# Substitutions in a minibinder against a DUF3304 protein

The target was a DUF3304 domain-containing protein from Pseudomonadaceae.

Target sequence: MAFQSLGDRWRSLTGSQKIFLKLLGWGLPVAAYFIWQYSRMPGAMLYVHNQTDRPIFSYFVNDNWGGNATANGGGGATCCWRIEGKTLKVDWIKSRTGAQARQGIKQETLSIEIPNPPRQPSDRYLHVHFFPGDQVRLAWSANLDTPYENLKEAPTVQATKDREAQSR

Starting binder sequence: DYKSFVKISKLLVKMIEDDEFNFSKEDSLRAIKGNMQQLYAEIVKHGGKNPELLAAYARLEKLREEVKSQ

This is the structural model for those sequences.
């Protein structure tokens, strides 16, 4: 009675069988990589809304630069960032106006982690809203419209969820 | 529009160079890097021929090296 080891079975394979197994061994990781890349959400624009009386020198979402913003205004959009994860880290640097600086107001660097709101593949904009009291709200959308437009104060957690659902 | 990115870059240079604001080296370098990435994307989009974009990028490169040397 003869027993074959795995090495003996490999040596008994035809050339086409060996080629097939090599293609499978390399082809499966390659295919998995492309499937994973295809299933990823597309790149995003960061769009800022500053509802505070402090200008923002710079802000970042997962270390992607969002630009700056004037007091009680916007800055613009930056593009195009891969923004993924169950939570998003928002960093921002609060500056001050000349009058605020003369009053002794100092710059502040802040950081918060926020649950990533729901995103559809058509959602190319991540809106970042800064509210008084160092409150930050995030919303995905397909356009420049945001559920937090014209708010002066951050909505509650429940009102935030309701507004995000309506923007969908 | 590319002109907004050029305007933002000039403002960034002004704020970082102004001693009254006194941003940290780390914060300054993070902001410069982000702005340069945006300007580079716009330069490529415009075929590398837009002099305002090229000048803004070069100015940020100079600022980055000045900040690194502090």
């Amino acid at each position: 009675m003869a027993f074959q080891s795995l090495g003996d079975r490999w040596r008994s394979l035809t050339g086409s069988q060996k080629i097939f197994l090599k293609l499978l061994g390399w082809g499966l990781p390659v295919a998995a990589y492309f499937i994973w890349q295809y299933s990823r959400m597309p790149g995003a624009m960061l769009y800022v809304h500053n509802q505070t009386d402090r200008p923002i020198f710079s802000y970042f979402v997962n270390d992607n630069w969002g630009g700056n913003a004037t007091a009680n205004g916007g800055g613009g959009a930056t593009c195009c960032w891969r923004i993924e994860g169950k939570t998003l880290k928002v960093d921002w640097i609060k500056s001050r106006t000349g009058a605020q600086a003369r009053q002794g107001i100092k710059q502040e660097t802040l950081s918060i982690e926020i649950p990533n709101p729901p995103r559809q593949p058509s959602d190319r904009y991540l809106h970042v809203h800064f509210f008084p009291g160092d409150q930050v709200r995030l919303a995905w959308s397909a356009n420049l419209d945001t559920p937090y437009e014209n708010l002066k104060e951050a909505p509650t957690v429940q009102a935030t969820k309701d507004r995000e659902a309506q923007s969908r | 529009d590319y002109k907004s990115f050029v305007k933002i870059s000039k403002l960034l240079v002004k704020m970082i160079e102004d001693d009254e604001f006194n941003f940290s080296k780390e914060d300054s370098l993070r902001a410069i890097k982000g702005n340069m990435q945006q300007l580079y994307a716009e330069i490529v989009k415009h075929g590398g021929k837009n002099p305002e974009l090229l000048a803004a990028y070069a100015r940020l490169e100079k600022l980055r090296e000045e900040v690194k040397s502090q």

All structures and outcomes below were computed predictions, not measurements.

## Trial 1: L11S

L11S probably made no difference to predicted binding and was not kept. Leu11, in the binder's first helix, only grazed target Asn68, as did the smaller, polar serine.

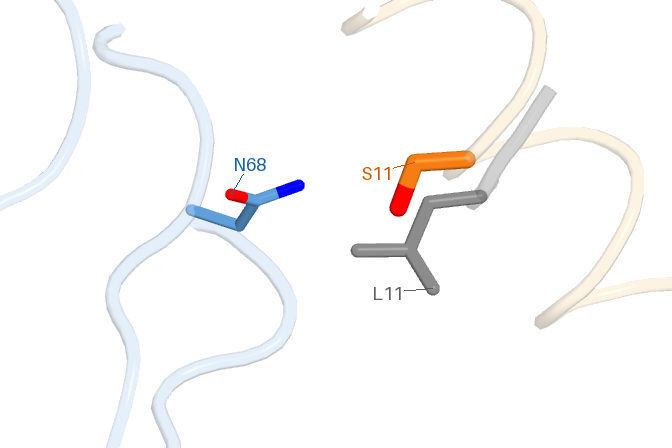
L11S beside target Asn68, with the old side chain in gray, the new one in orange and the target residue in blue. Throughout, dashed lines are the polar contacts of just the one model drawn; the text goes by what most predictions agree on, which may be fewer bonds.

## Trial 2: R30F

With R30F, predicted affinity fell, and the substitution was dropped. Arg30, in the binder's second helix, had rested against target Phe60 and formed salt bridges with target Asp63 and Asp91. The variant could not be placed reliably, possibly because phenylalanine cannot pair with those acidic side chains.

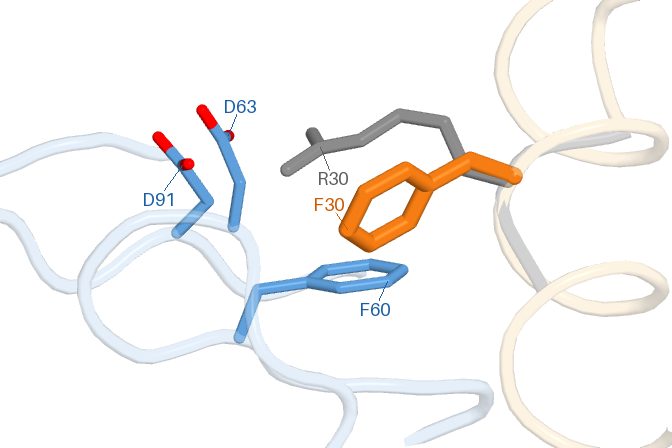
R30F laid onto the earlier design's pose, with target Phe60, Asp63 and Asp91.

## Trial 3: N22T

N22T was flagged as possibly neutral for computed affinity and was not retained. Either residue at this binder loop position only brushed target Gln107. Neighboring binder Phe21 traded its backbone hydrogen bond to target Arg96 for packing against target Arg96 and Thr97.

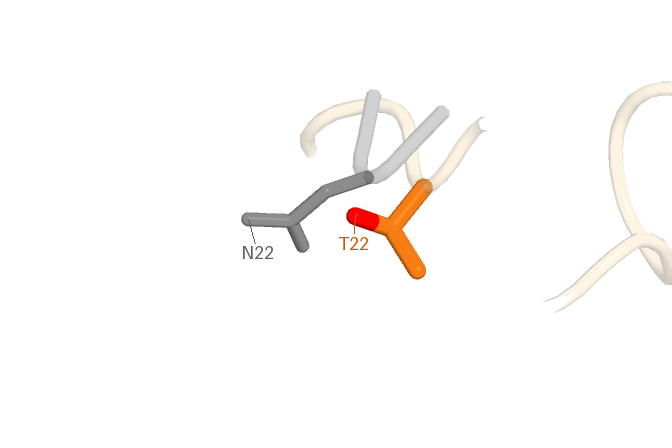
N22T, with no target residue close enough to be drawn.

## Trial 4: F21W

F21W was predicted to preserve affinity, so the starting design remained in place. Both residues hydrogen-bonded to target Arg96 through the binder's loop backbone, and the larger ring added no contact.

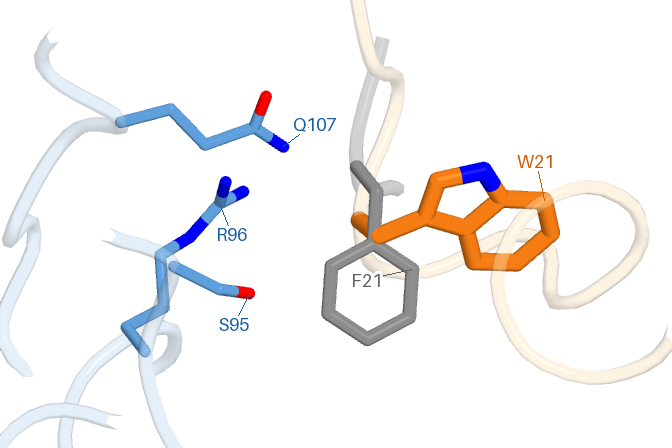
F21W with target Ser95, Arg96 and Gln107.

## Trial 5: L12R

Modeling suggested that L12R loosened binding relative to the best design so far, and it was discarded. Leu12, in the binder's first helix, had packed against target Phe57, whereas the variant's position was uncertain. A charged side chain was probably a poor partner for this aromatic surface.

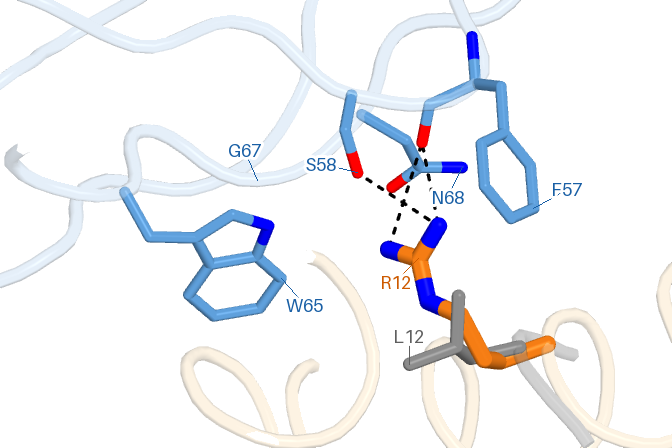
L12R with target Phe57, Ser58, Trp65, Gly67 and Asn68.

## Trial 6: R30K/A31N

Predicted affinity diminished with R30K/A31N, and neither substitution was kept. In the binder's second helix, Arg30 had engaged target Phe60, Asp63 and Asp91, while Ala31 lay against target Phe57. Lysine kept the charge but lacked arginine's flat guanidinium group, and asparagine added bulk and polarity. No dependable pose emerged, and the two effects could not be separated.

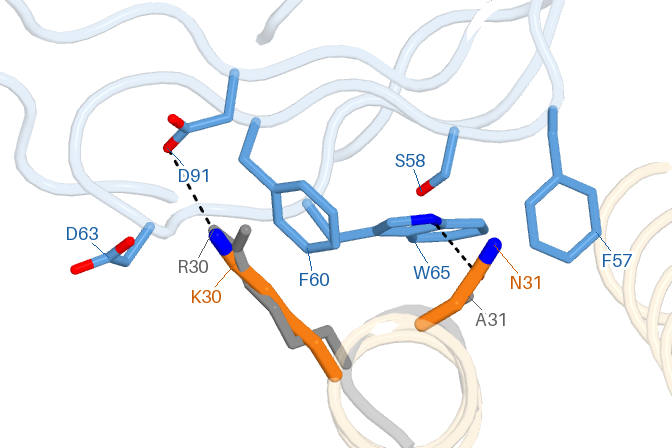
R30K/A31N with target Phe57, Ser58, Phe60, Asp63, Trp65 and Asp91.

## Trial 7: N22L

N22L probably left modeled binding unchanged and was set aside. The binder loop's glancing contact with target Gln107 became a backbone hydrogen bond, without evident benefit.

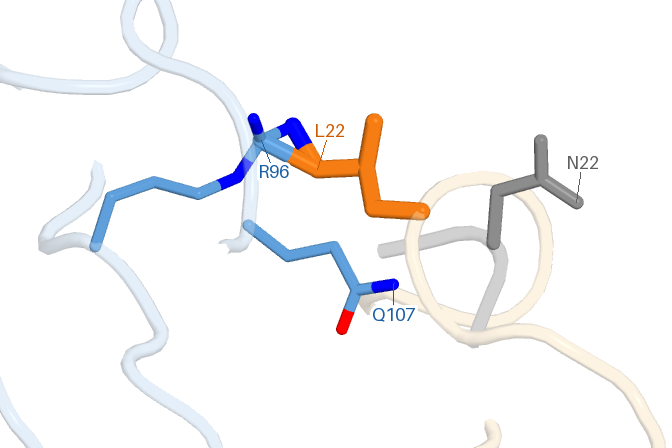
N22L with target Arg96 and Gln107.

## Trial 8: R30M

When the binder carried R30M, its computed affinity fell, so Arg30 stayed. The variant had no well-defined pose. Methionine is long and flexible but uncharged, which suggested that reach could not replace the salt bridges to target Asp63 and Asp91.

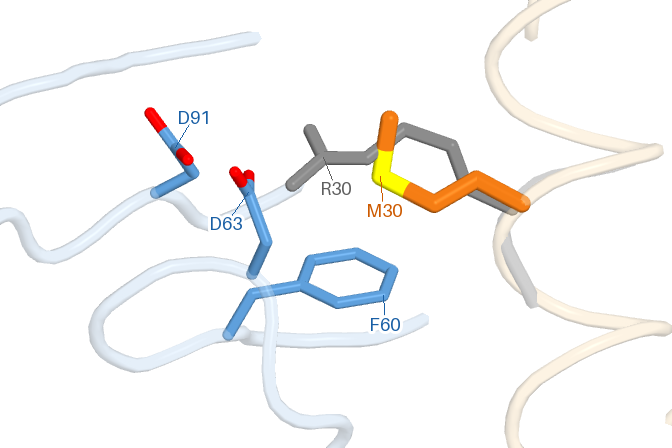
R30M superimposed on the earlier design's pose, with target Phe60, Asp63 and Asp91.

## Trial 9: R30L

The prediction flagged R30L as a possible affinity loss, and it was rejected. Placement on the target was again uncertain. Leucine might have suited target Phe60 but, like phenylalanine and methionine, offered no charge to the nearby aspartates.

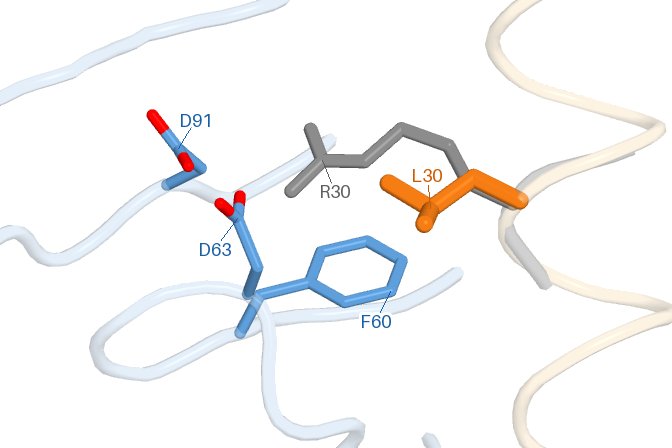
R30L laid onto the earlier design's pose, with target Phe60, Asp63 and Asp91.

## Trial 10: N22H

N22H was computed to be affinity-preserving and was not adopted. Histidine, like asparagine, scarcely reached target Gln107, and binder Glu20 lost its backbone hydrogen bond to target Arg96. With threonine and leucine also tolerated, the side chain at binder position 22 appeared to matter little.

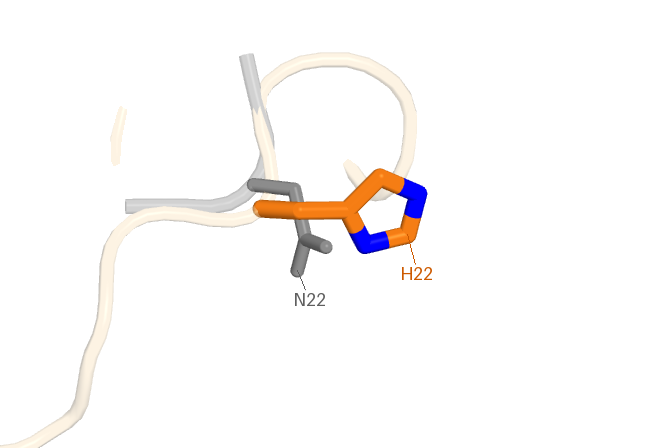
N22H, with no target residue near enough to be shown.

## Trial 11: F21N

The modeled complex suggested that F21N tightened binding greatly, and the variant became the best design so far. Binder Asn21 kept the backbone hydrogen bond to target Arg96 and added one to target Gln107, while binder Gln38 lost its packing against target Trp65. Asparagine may have allowed a loop conformation less accessible to phenylalanine or tryptophan, but the contacts alone did not explain so large a gain.

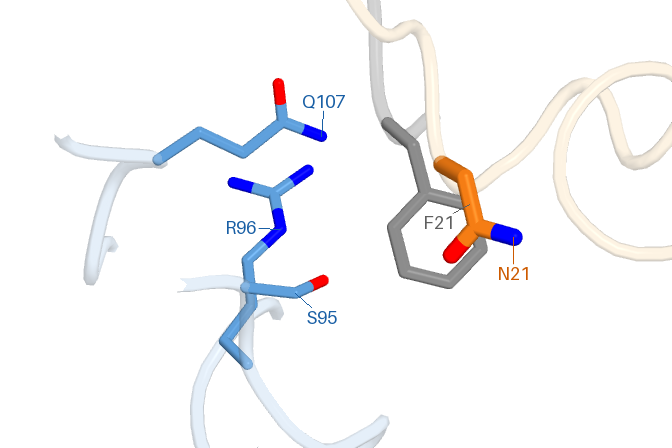
F21N with target Ser95, Arg96 and Gln107.

## Trial 12: F23Y

Predicted affinity improved with F23Y, which was carried forward. The ring at this binder loop position still lay against target Phe57, Ser95 and Gln107, and tyrosine added a hydrogen bond to Ser95. Gaining a hydroxyl while keeping the aromatic packing apparently outweighed the loss of backbone hydrogen bonds from binder Glu20 and Asn21 to target Arg96.

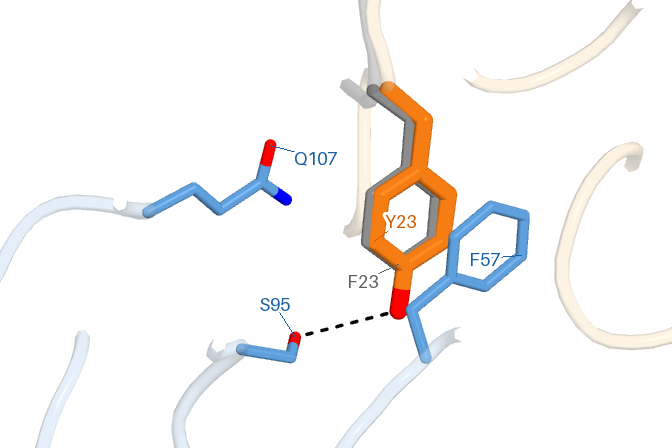
F23Y with target Phe57, Ser95 and Gln107.

## Trial 13: L12M

L12M probably improved modeled binding, and it joined F21N and F23Y in the best design so far. Binder Leu12 had contacted target Phe57, whereas Met12 reached target Trp65; binder Arg30 also gained packing against target Asp91. Methionine, more flexible than leucine and nonpolar unlike arginine, may have adapted better to this aromatic surface.

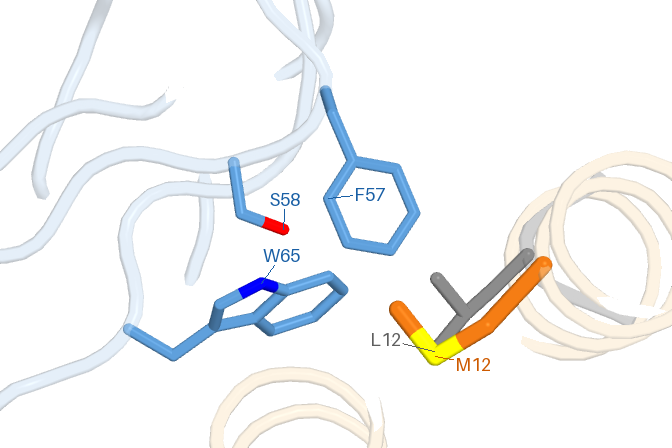
L12M with target Phe57, Ser58 and Trp65.

## Trial 14: D18E/N21F

With D18E/N21F, expected affinity fell, and the pair was dropped. Binder position 18, in the first helix, made no lasting target contact before or after, while restoring Phe21 removed the backbone hydrogen bond to target Gln107. New contacts from binder Met12 to target Phe57 and from binder Asp19 to target Arg96 and Gln107 apparently did not compensate. A cost from N21F would agree with trial 11, but neither substitution was isolated here.

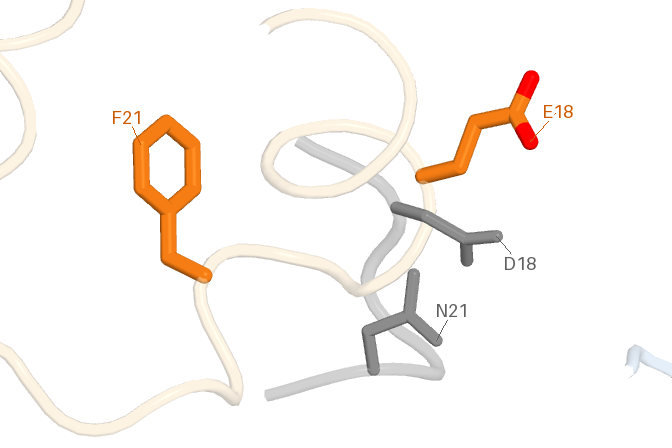
D18E/N21F with the old binder laid onto the new pose and no target residue close enough to be drawn.

## Trial 15: A31N

A31N was flagged for a large predicted affinity loss and was discarded. Binder Ala31 had sat against target Phe57; asparagine also touched target Phe60 and hydrogen-bonded to target Ser58 and Trp65. Although binder Leu11 and Gln38 gained packing, binder Tyr23 and Arg30 lost some, and binder Asp27 lost its hydrogen bond to target Thr109. Burying a larger, polar group among aromatic rings probably cost more than its new bonds returned.

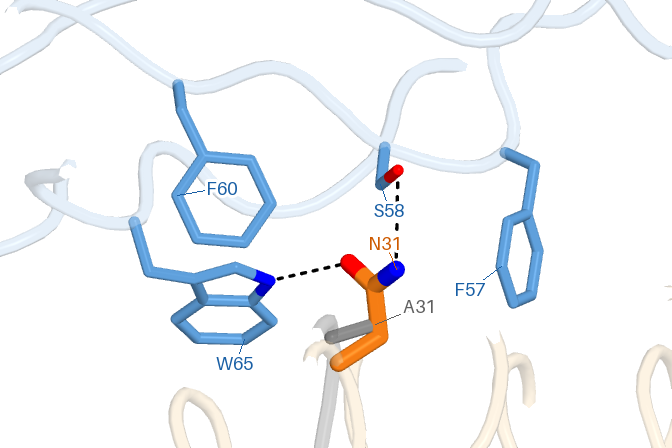
A31N with target Phe57, Ser58, Phe60 and Trp65.

## Trial 16: E20G

E20G was predicted to lower affinity and was not kept. Binder Glu20 had only skimmed target Arg96, and glycine made no persistent contact. Among other shifts, binder Asp19 gained a salt bridge to target Arg96, but binder Asn21 lost its backbone hydrogen bond to target Gln107. Glycine may have made the loop too flexible.

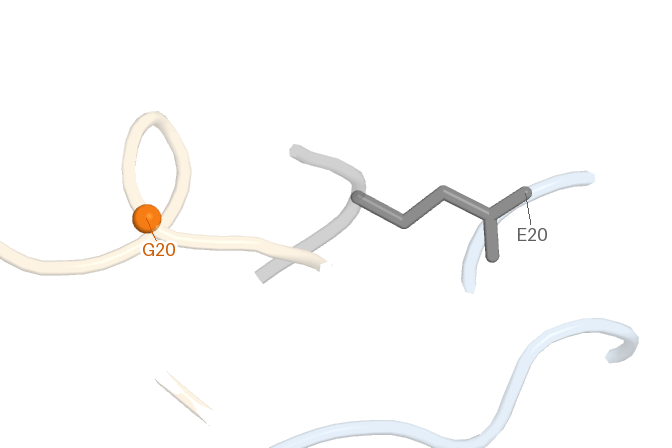
E20G with the old binder laid onto the new pose and no target residue near enough to be shown.

## Trial 17: N35Y

The modeled complex suggested that N35Y loosened binding greatly relative to the best design so far, so Asn35 stayed. Both residues met target Trp65 from the binder's second helix. Binder Tyr23 shifted its packing from target Ser95 to Ile93, binder Met15 left target Asn68, and binder Gln38 regained target Trp65. The bulky ring may have disturbed the fit, although these modest changes did not account for the size of the loss.

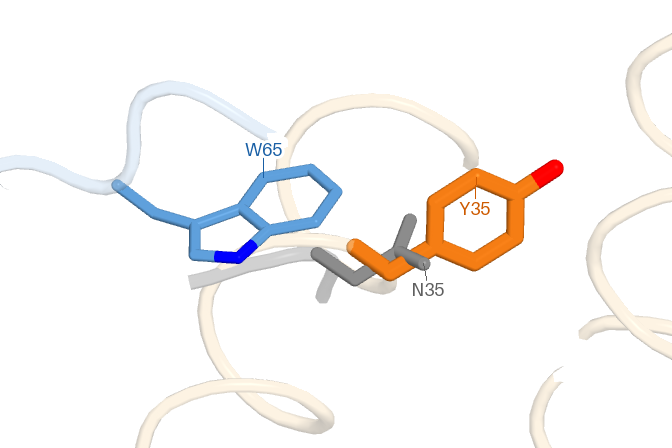
N35Y with target Trp65.

## Trial 18: I8M/N21F

Computed affinity improved with I8M/N21F, and both substitutions were kept. In the binder's first helix, Ile8 had contacted target Trp65; Met8 also reached target Gly67, Asn68 and Gly76, with a backbone hydrogen bond to Asn68. Binder Phe21 again lacked the bond to target Gln107. Binder Phe5, Leu11 and Met12 gained packing, while binder Met15, Tyr23 and Arg30 lost some. Methionine's longer reach was a plausible cause of the gain, but I8M was never tested alone.

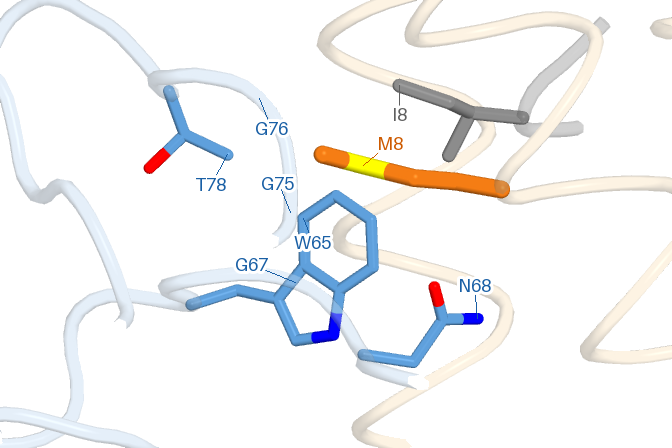
I8M with target Trp65, Gly67, Asn68, Gly75, Gly76 and Thr78.

## Best design and target preferences

The best design overall carried I8M/L12M/F23Y, with position 21 back at phenylalanine. It had a confidently modeled interface and was predicted to bind far better than the starting design.

Final sequence: DYKSFVKMSKLMVKMIEDDEFNYSKEDSLRAIKGNMQQLYAEIVKHGGKNPELLAAYARLEKLREEVKSQ

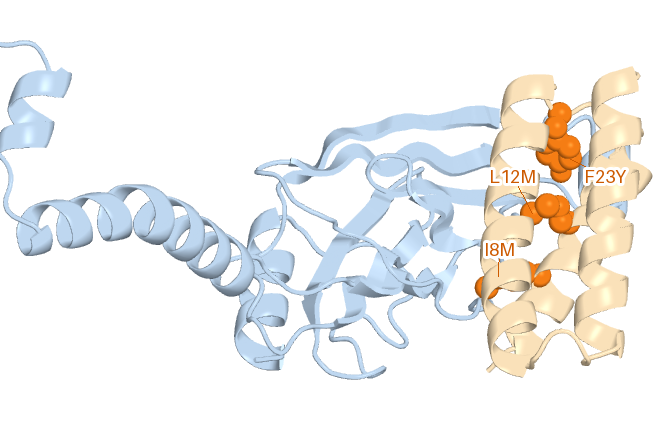
The whole final complex, with the target in pale blue, the binder in pale orange and side chains that differ from the start as orange spheres.

The predictions favored a nonpolar face on the binder's first helix over target Phe57 and Trp65, with flexible methionines at positions 8 and 12 supported by Met15 and Ile16. In the binder's loop, they favored Tyr23, which combined aromatic packing with a hydrogen bond to target Ser95. Binder position 22 was tolerant, and Asn21 was strongly favored when introduced alone, although the final design lacked it.

On the binder's second helix, the predictions favored positively charged Arg30 opposite target Asp63 and Asp91, small Ala31 against target Phe57, and compact Asn35 against target Trp65. Binder Asp27 and Gln38 added hydrogen bonds but were never varied. The predictions disfavored arginine at binder position 12, glycine at 20, uncharged residues at 30 and, most strongly, the larger side chains tried at 31 and 35.